# Fitting a minibinder to the helical face of a succinate dehydrogenase assembly factor

A tyrosine sits amid the helices of this site, with greasy side chains beside it and arginines around the rim. It belongs to mitochondrial succinate dehydrogenase assembly factor 1 from Trichosporonaceae, the target of a 92-residue minibinder.

Target sequence, possibly a single domain: MARTGLQKEVIELYRRGVRNAMSKAPDQREAFLIHLRYTFRHPPLTPRDFTAIEHQIRRFRRTLEMLSEPSTQRIGLSDDMRYWWANEVERAHARAAIAEMKKAKAAKEASSEV

Starting binder: DYDISISIEEYKDEDGEEIDLTVNVDGKDIDFWIFINEEGDFVEVFIAYEDDEEELYIIYFLIPKSEIDEFLDALMEAAKDPEAFKIFIESQ

Predicted starting complex, target first:
Amino acid sequence: MARTGLQKEVIELYRRGVRNAMSKAPDQREAFLIHLRYTFRHPPLTPRDFTAIEHQIRRFRRTLEMLSEPSTQRIGLSDDMRYWWANEVERAHARAAIAEMKKAKAAKEASSEV
Amino acid sequence: DYDISISIEEYKDEDGEEIDLTVNVDGKDIDFWIFINEEGDFVEVFIAYEDDEEELYIIYFLIPKSEIDEFLDALMEAAKDPEAFKIFIESQ
């Protein structure tokens, strides 16, 4: 099996997607990034199903080629994509809030020992 | 206990920074791609690896910039031990 090759191919393809998105005009970059993130992760991959993974990679590559055409400078986001990304950001903020609470608790406990 | 090597490549421009990091443990790569958007508050961490049972994992984290150093330190330490890495990923 070309498992190592598939692993590196996934990384390279996603990297190419990000580079393409960042090449767009400033007012369009976020839309292309959200589209990239959503498209790559939907449907979710099953770790044991290499055929499904390869199919999704081929589909993603074709999508990226289309988005990389010089004429493709704007993209629309579905409500599903916008909602999904909003939830991802919210989860990241929640994780940060928990981390800050842990830091504050540890600092309070350290100072109370003095 | 394990034969470990680490490879890092960095690229930075006015839009952000990319870090291509690979941790090799006994000949198996765990690949990380990290993107720090200059204008955003978040860092993207993209991970790809295969376990000993030949399952391919593709994992994505969105990490606040204030947390990224601690997150990557923990992630890299966990990556050096396959069992610890599995536990770390499952705990996220």

Every structure here is modelled, and every effect on binding is a computational judgment of that model, with nothing measured. Each mutant is compared with the template, the best design so far. Mutations are always in the binder.

## The central sheet and its edges

The first mutant puts glutamine in place of Glu50, phenylalanine in place of Ile58 and histidine in place of Tyr60. The originals touch the target's Arg3, its Val10/Phe40/Leu45 patch and its Arg41, respectively. Which way does predicted affinity move?

Result: Upward, and this becomes the template. His60 hydrogen-bonds to the target's Tyr14 and Arg41, while Phe58 rests on its Val10 and Leu45. A compact polar ring plausibly suits this spot, though the three mutations share the credit.

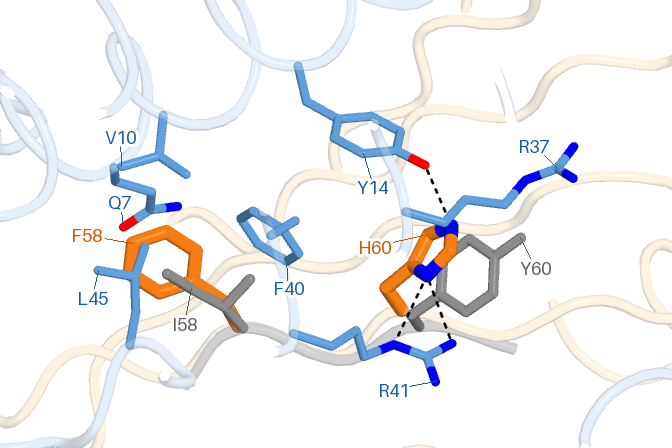
Histidine in place of Tyr60 and phenylalanine in place of Ile58 near the target's Val10, Tyr14 and Arg41, with old side chains gray, new ones orange and target residues blue. Each close-up shows one of several predicted models, with close polar atoms joined by dashes; the text goes by what most predictions agree on, which may be fewer bonds.

Trp33 lies across the target's Ile11, Tyr14, Arg15 and Val18. With arginine in its place, is predicted binding worse?

Result: Yes, far worse, so the template stays. The pose shifts and Arg33 lands by the target's Gln7 and Lys8. The greasy patch probably needs the broad ring as cover.

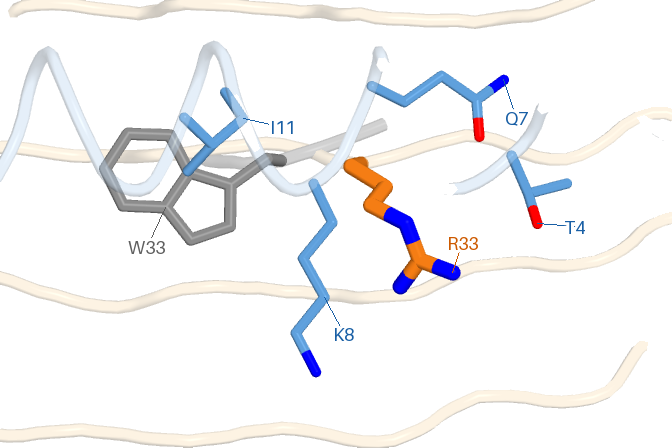
Arginine in place of Trp33 near the target's Gln7 and Lys8, with the old binder laid onto the new pose.

Next come arginine in place of Glu18, valine in place of Phe35 and methionine in place of Glu55. Glu18 pairs with the target's Arg15 and Arg19, Phe35 touches its Val18, and Glu55 its Pro47. True or false: this mutant is expected to outperform the template?

Result: False, it underperforms and is dropped. Arg18 faces a like charge in the target's Arg15, and Val35 loses steady contact. Either could outweigh Met55's added packing.

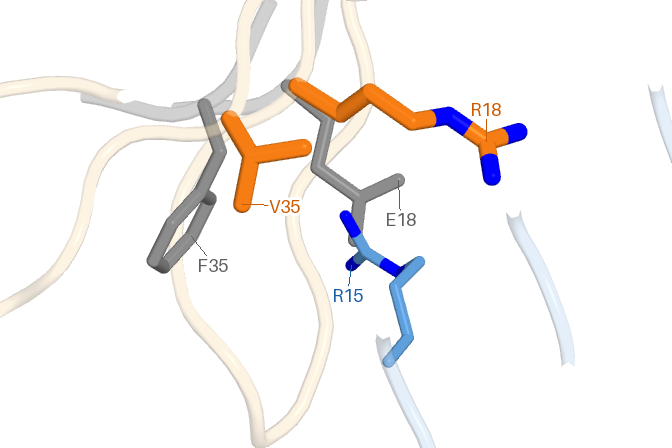
Arginine in place of Glu18 and valine in place of Phe35, with the target's Arg15 and the old binder laid onto the new pose.

Now try methionine in place of Glu18 and tyrosine in place of both Phe35 and Glu67. The first two have the contacts just described, and Glu67 grazes the target's Ala96. Where does predicted affinity go?

Result: Essentially nowhere, and the template stands. Met18 gives up the salt bridges but still leans on the target's Arg15, Tyr35 keeps its Val18, and Tyr67 covers its Ala96 and Ala99. Gains and losses may cancel.

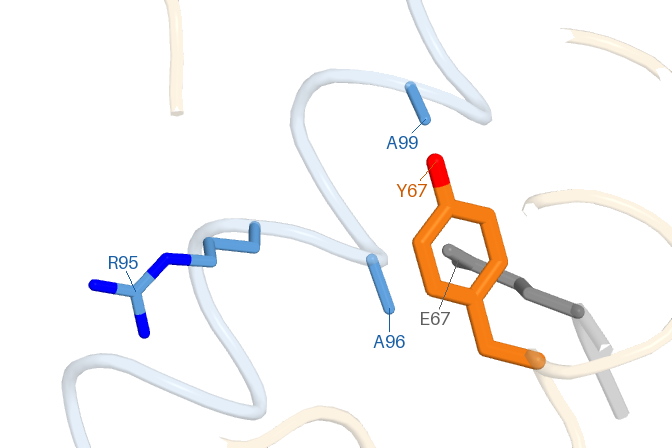
Tyrosine in place of Glu67 by the target's Arg95, Ala96 and Ala99.

Tyrosine in place of Phe35 returns, with isoleucine in place of Gly27 and threonine in place of Asp29. Gly27 has no steady contact, while Asp29 makes a backbone hydrogen bond with the target's Gln7. Is modelled binding weaker?

Result: Yes, and the mutant is set aside. The pose shifts, and Tyr35 spreads over the target's Ile11, Tyr14, Arg15 and Val18. Since the previous mutant tolerates that tyrosine, suspicion falls on the lost Asp29 bond or the loop's lost glycine.

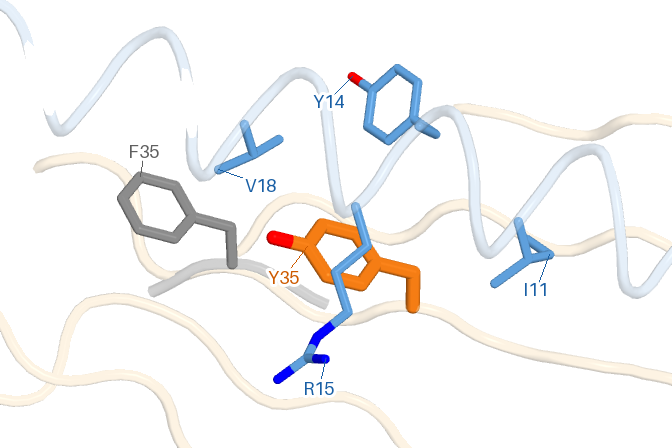
Tyrosine in place of Phe35 against the target's Ile11, Tyr14, Arg15 and Val18, with the old binder laid onto the new pose.

## The fifth strand and the basic rim

Ile63 only brushes the target's Arg95. True or false: leucine in its place improves predicted binding?

Result: True, and the leucine is carried forward. It packs against that arginine, perhaps because branching farther from the backbone gives a better fit.

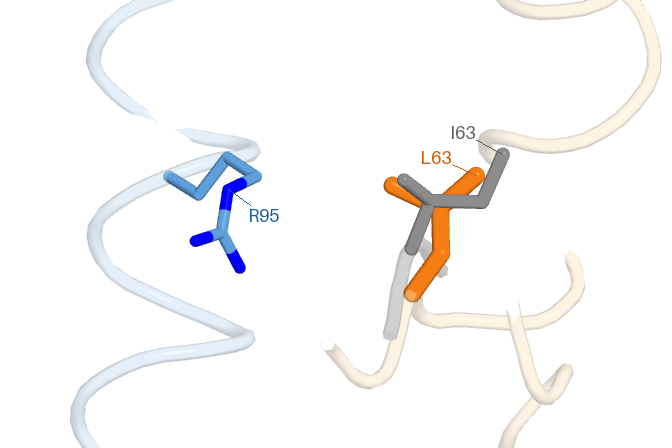
Leucine in place of Ile63 beside the target's Arg95.

Consider glycine in place of Asp15 and serine in place of Asp31. Asp15 meets the target's Arg19 and Met22, while Asp31 hydrogen-bonds to its Gln7, pairs with its Lys8 and touches its Ile11. How does computed affinity respond?

Result: It falls steeply, so neither is kept. Gly15 scarcely reaches the target, and Ser31 has only a hydrogen bond to its Lys8. Removing acids from this basic face is the likely cost.

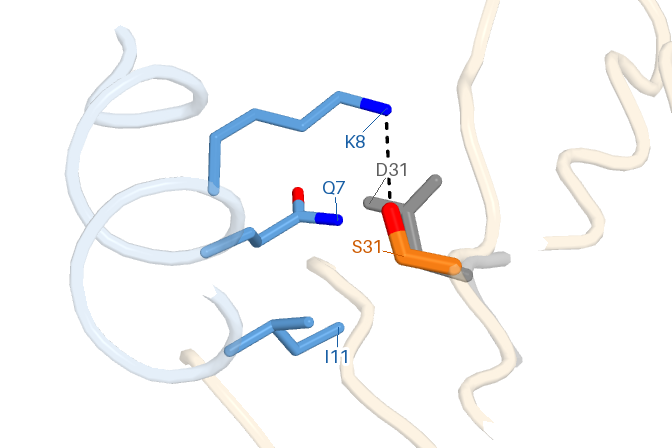
Serine in place of Asp31 near the target's Gln7, Lys8 and Ile11.

Here aspartate goes in place of Glu54, which pairs with the target's Arg3, and isoleucine in place of Leu62, which touches its Arg37 and Trp85. Is the mutant predicted to bind less well?

Result: No, it does better and becomes the template. Asp54 trades the salt bridge for a backbone hydrogen bond, and Ile62 also reaches the target's Ala92. Isoleucine's liking for strands may help, but neither mutation is tested alone.

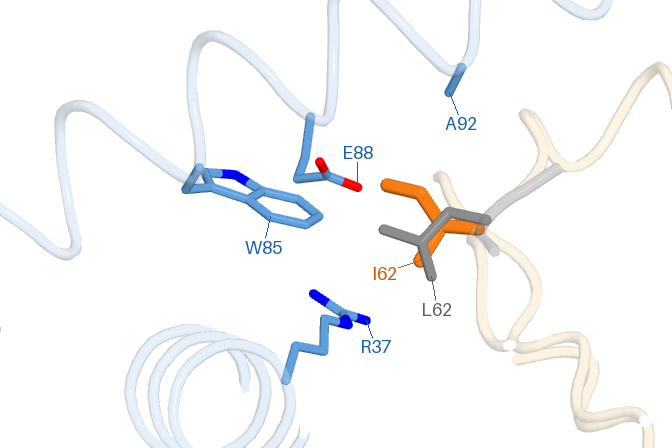
Isoleucine in place of Leu62 among the target's Arg37, Trp85, Glu88 and Ala92.

Serine in place of Asp31 now joins glycine in place of Ala48 and glutamate in place of Tyr57. Asp31 and Ala48 both contact the target's Gln7 and Ile11, and Tyr57 rests on its Pro47. True or false: predicted binding beats the template's?

Result: False, it is far weaker, and the template stays. Hydrogen bonds to the target's Gln7 survive, but all three positions lose packing and the salt bridge to its Lys8 disappears. Hydrogen bonds alone seem insufficient.

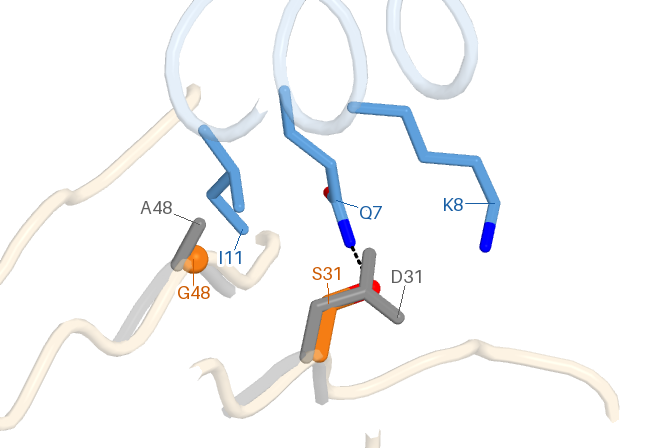
Serine in place of Asp31 and glycine in place of Ala48 by the target's Gln7, Lys8 and Ile11.

## The outskirts of the interface

This mutant has isoleucine in place of Phe32, glutamate in place of Asp51 and arginine in place of Glu90. None of the originals steadily touches the target. Which way does predicted affinity shift?

Result: Upward, making this the template. Ile32 merely grazes the target's Ile11, so direct contacts don't explain the gain. Elsewhere, the binder's Leu56 gains a backbone hydrogen bond to the target's Pro47, possibly through subtle resettling.

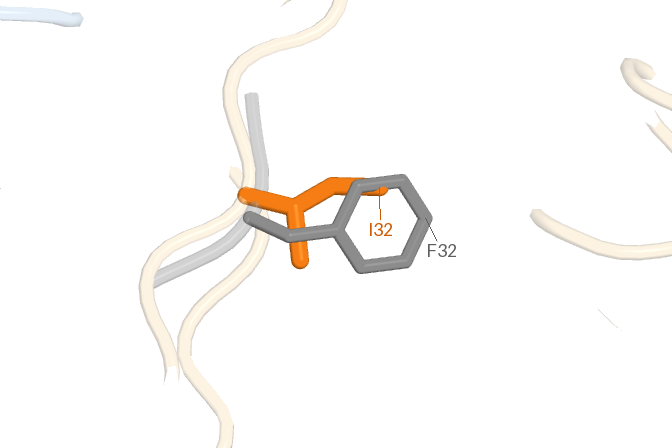
Isoleucine in place of Phe32, with no target residue close enough to draw.

Glu70 pairs with the target's Lys103 while sitting near its like-charged Glu100. Does aspartate in its place worsen modelled binding?

Result: No, the two are about equal, and the glutamate stays. Both the attraction and the repulsion persist, so length seems to matter little here.

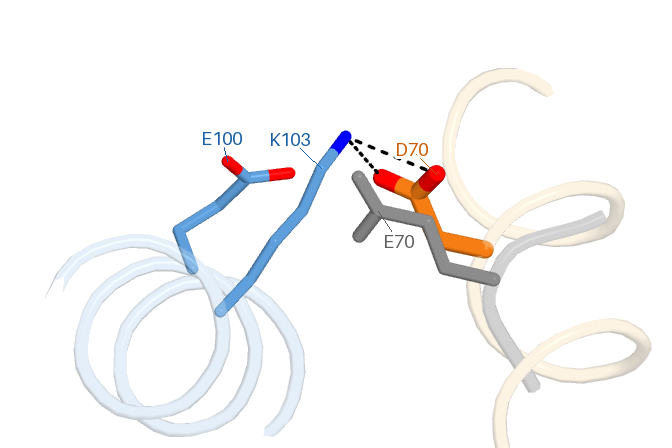
Aspartate in place of Glu70 near the target's Glu100 and Lys103.

## Along the target's first helix and its neighbors

Take serine in place of Asp31, proline in place of Trp33 and glycine in place of Ala48. Together the originals cover the target's helix from Gln7 to Val18. True or false: the prediction favors this mutant?

Result: False, it fares far worse and is discarded. Ser31 and Gly48 hardly touch the target, and Pro33 sits by its Gln7, Lys8 and Ile11. Proline lacks both a broad ring and the backbone NH used in strand pairing, and both losses probably hurt.

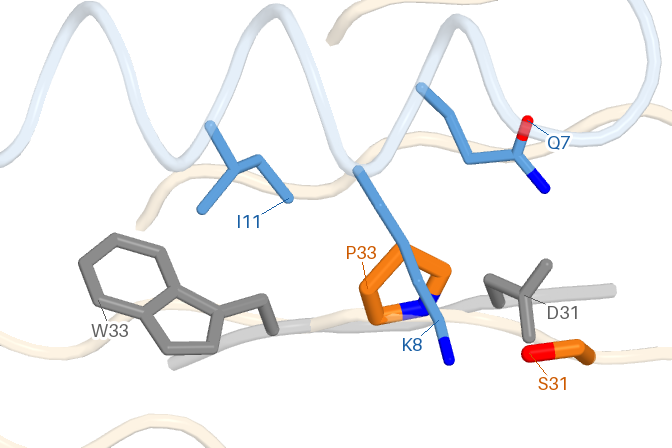
Proline in place of Trp33 and serine in place of Asp31 near the target's Gln7, Lys8 and Ile11, with the old binder laid onto the new pose.

Next, leucine goes in place of Asp13, and isoleucine in place of both Phe42 and Leu56. These respectively contact the target's Arg19, its Trp85 and Val89, and its Leu6, Gln7, Pro47 and Phe50. What happens to predicted affinity?

Result: It holds about level, leaving the template unchanged. Both isoleucines preserve the old contacts. Leu13 loses a salt bridge, perhaps offset by new ones elsewhere.

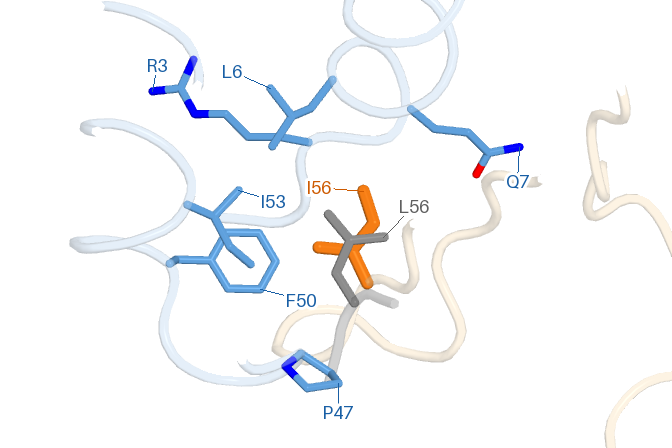
Isoleucine in place of Leu56 among the target's Leu6, Gln7, Pro47 and Phe50.

Now serine in place of Asp31 and glycine in place of Ala48 appear by themselves, where the originals engage the target's Gln7, Lys8 and Ile11. Is computed binding poorer?

Result: Yes, so they are not kept. Both small residues only skim the helix, which likely loosens the fit. The drop is milder than with Pro33 included, so the proline carries a cost of its own.

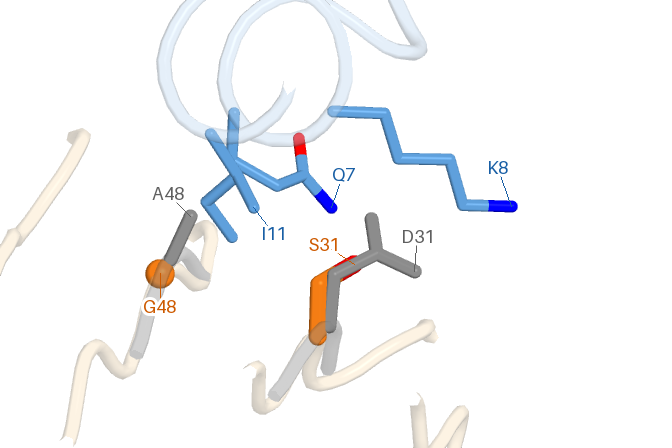
Serine in place of Asp31 and glycine in place of Ala48 opposite the target's Gln7, Lys8 and Ile11.

Try phenylalanine in place of both Leu56 and His60, with isoleucine in place of Phe61. Leu56 nestles by the target's Leu6 and Phe50, His60 hydrogen-bonds to its Tyr14 and Arg41, and Phe61 touches its Arg95. True or false: this is expected to bind better?

Result: False, it is worse, and the template stands. Phe56 still packs, but Ile61 leaves the target's Arg95, and Phe60 cannot make histidine's side-chain hydrogen bonds. That fits a preference for histidine at 60 without proving it.

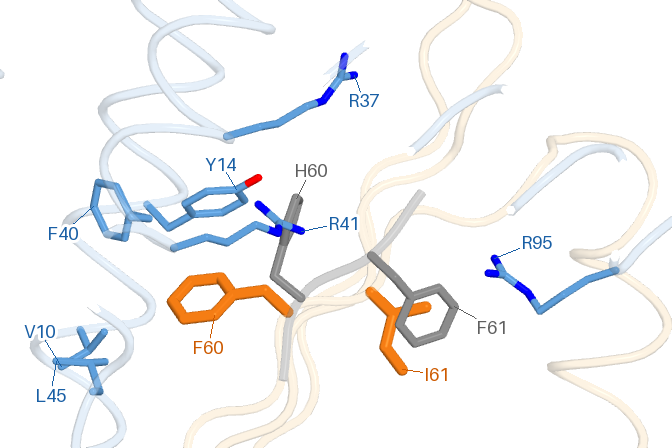
Phenylalanine in place of His60 and isoleucine in place of Phe61 near the target's Tyr14, Arg41 and Arg95.

Proline in place of Trp33 is paired here with isoleucine in place of Leu56. The tryptophan covers the target's Ile11-to-Val18 patch, and the leucine meets its Leu6 and Phe50. Which way does modelled affinity go?

Result: Sharply down, and the mutant is dropped. Ile56 keeps leucine's contacts, while Pro33 abandons the target's Tyr14, Arg15 and Val18. Losing the tryptophan is the likelier cause.

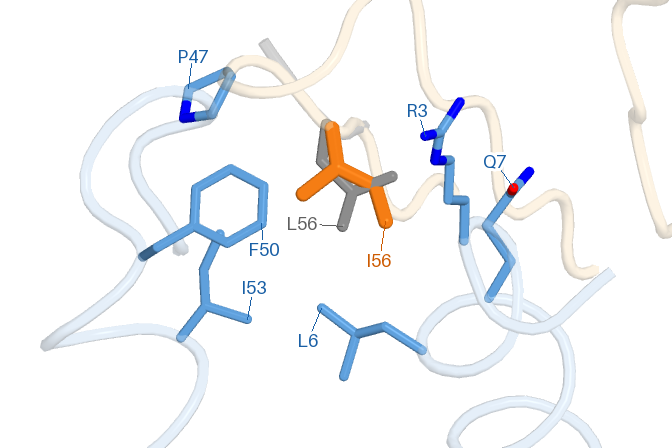
Isoleucine in place of Leu56 near the target's Leu6, Gln7, Pro47 and Phe50.

Consider histidine in place of Glu44 and tyrosine in place of both Asp29 and Phe61. Glu44 hydrogen-bonds to the target's Tyr14 and pairs with its Arg37, while Asp29 meets its Gln7 and Phe61 its Arg95. Is predicted binding worse?

Result: Yes, by a wide margin, so the template stays. The model finds no reliable placement, leaving no contacts to interpret. Losing Glu44's polar partnerships is one possible reason.

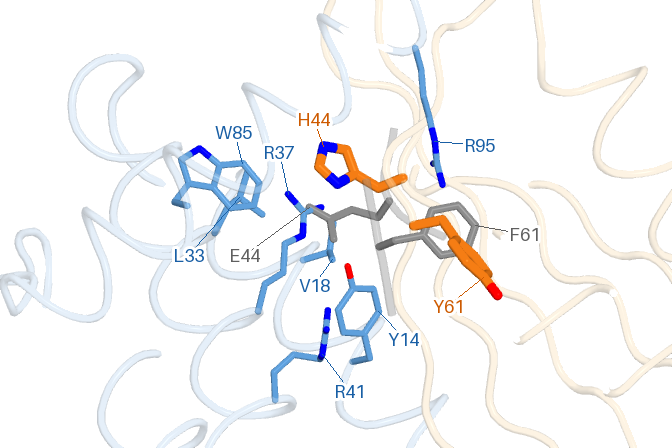
Histidine in place of Glu44 and tyrosine in place of Phe61, drawn with the target's Tyr14, Arg37 and Arg95.

This mutant has tryptophan in place of Thr22, leucine in place of Asp31 and tyrosine in place of Ala48. Thr22 grazes the target's Lys8, Asp31 pairs with it, and both Asp31 and Ala48 hydrogen-bond to its Gln7. True or false: predicted affinity improves?

Result: False, it drops heavily, and the mutations are not kept. Trp22 finds no steady partner, while Leu31 and Tyr48 touch the target's Gln7 without those hydrogen bonds. Bulk probably crowds this close approach.

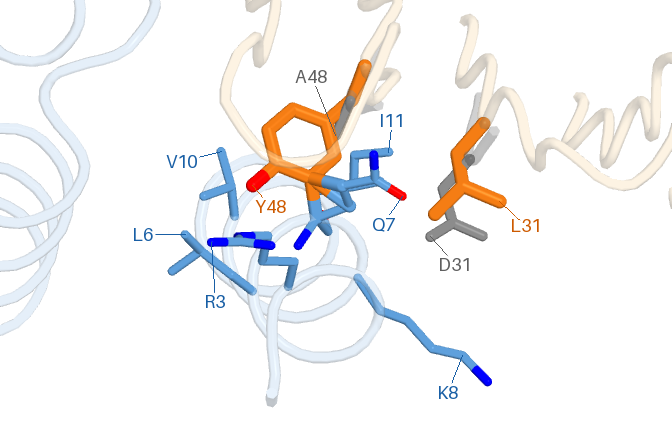
Tyrosine in place of Ala48 and leucine in place of Asp31 near the target's Gln7, Lys8 and Ile11.

## What this target wants

The best design carries Ile32, Gln50, Glu51, Asp54, Phe58, His60, Ile62, Leu63 and Arg90. It is predicted to bind far better than the start, with a confidently modelled interface.

Final binder: DYDISISIEEYKDEDGEEIDLTVNVDGKDIDIWIFINEEGDFVEVFIAYQEDEDELYFIHFILPKSEIDEFLDALMEAAKDPEAFKIFIRSQ

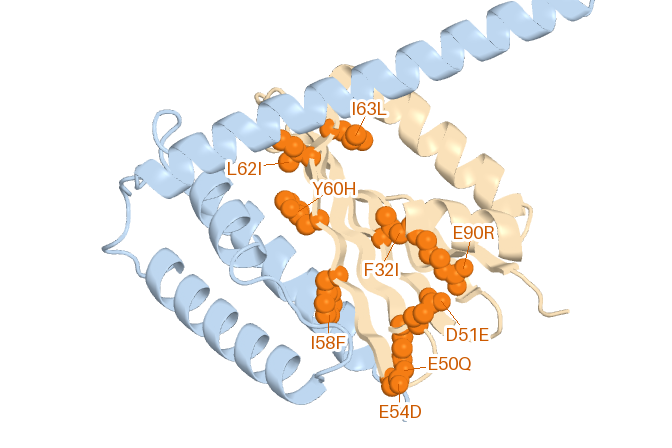
The final complex, with the target pale blue, the binder pale orange and side chains that differ from the start as orange spheres.

The predictions favor a sheet with an aromatic center. The binder's Trp33 covers the target's Ile11, Tyr14, Arg15 and Val18, flanked by Phe35 and the never-mutated Phe46. Hydrophobic side chains at binder positions 42, 56, 58 and 62 extend the packing, and leucine is preferred to isoleucine at 63.

Polar partners also appear to matter, although the evidence comes from combined mutations. The binder's Glu44 and His60 hydrogen-bond to the target's Tyr14, its Asp31 and small Ala48 fit against the target's Gln7, and its acids at 13, 15 and 18 face the basic rim. Some of those rim acids can be traded away, and either acid serves at 70.

The predictions argue against replacing the binder's Trp33 with arginine or proline, putting a positive charge opposite the target's Arg15, or either hollowing out or enlarging binder positions 31 and 48 together.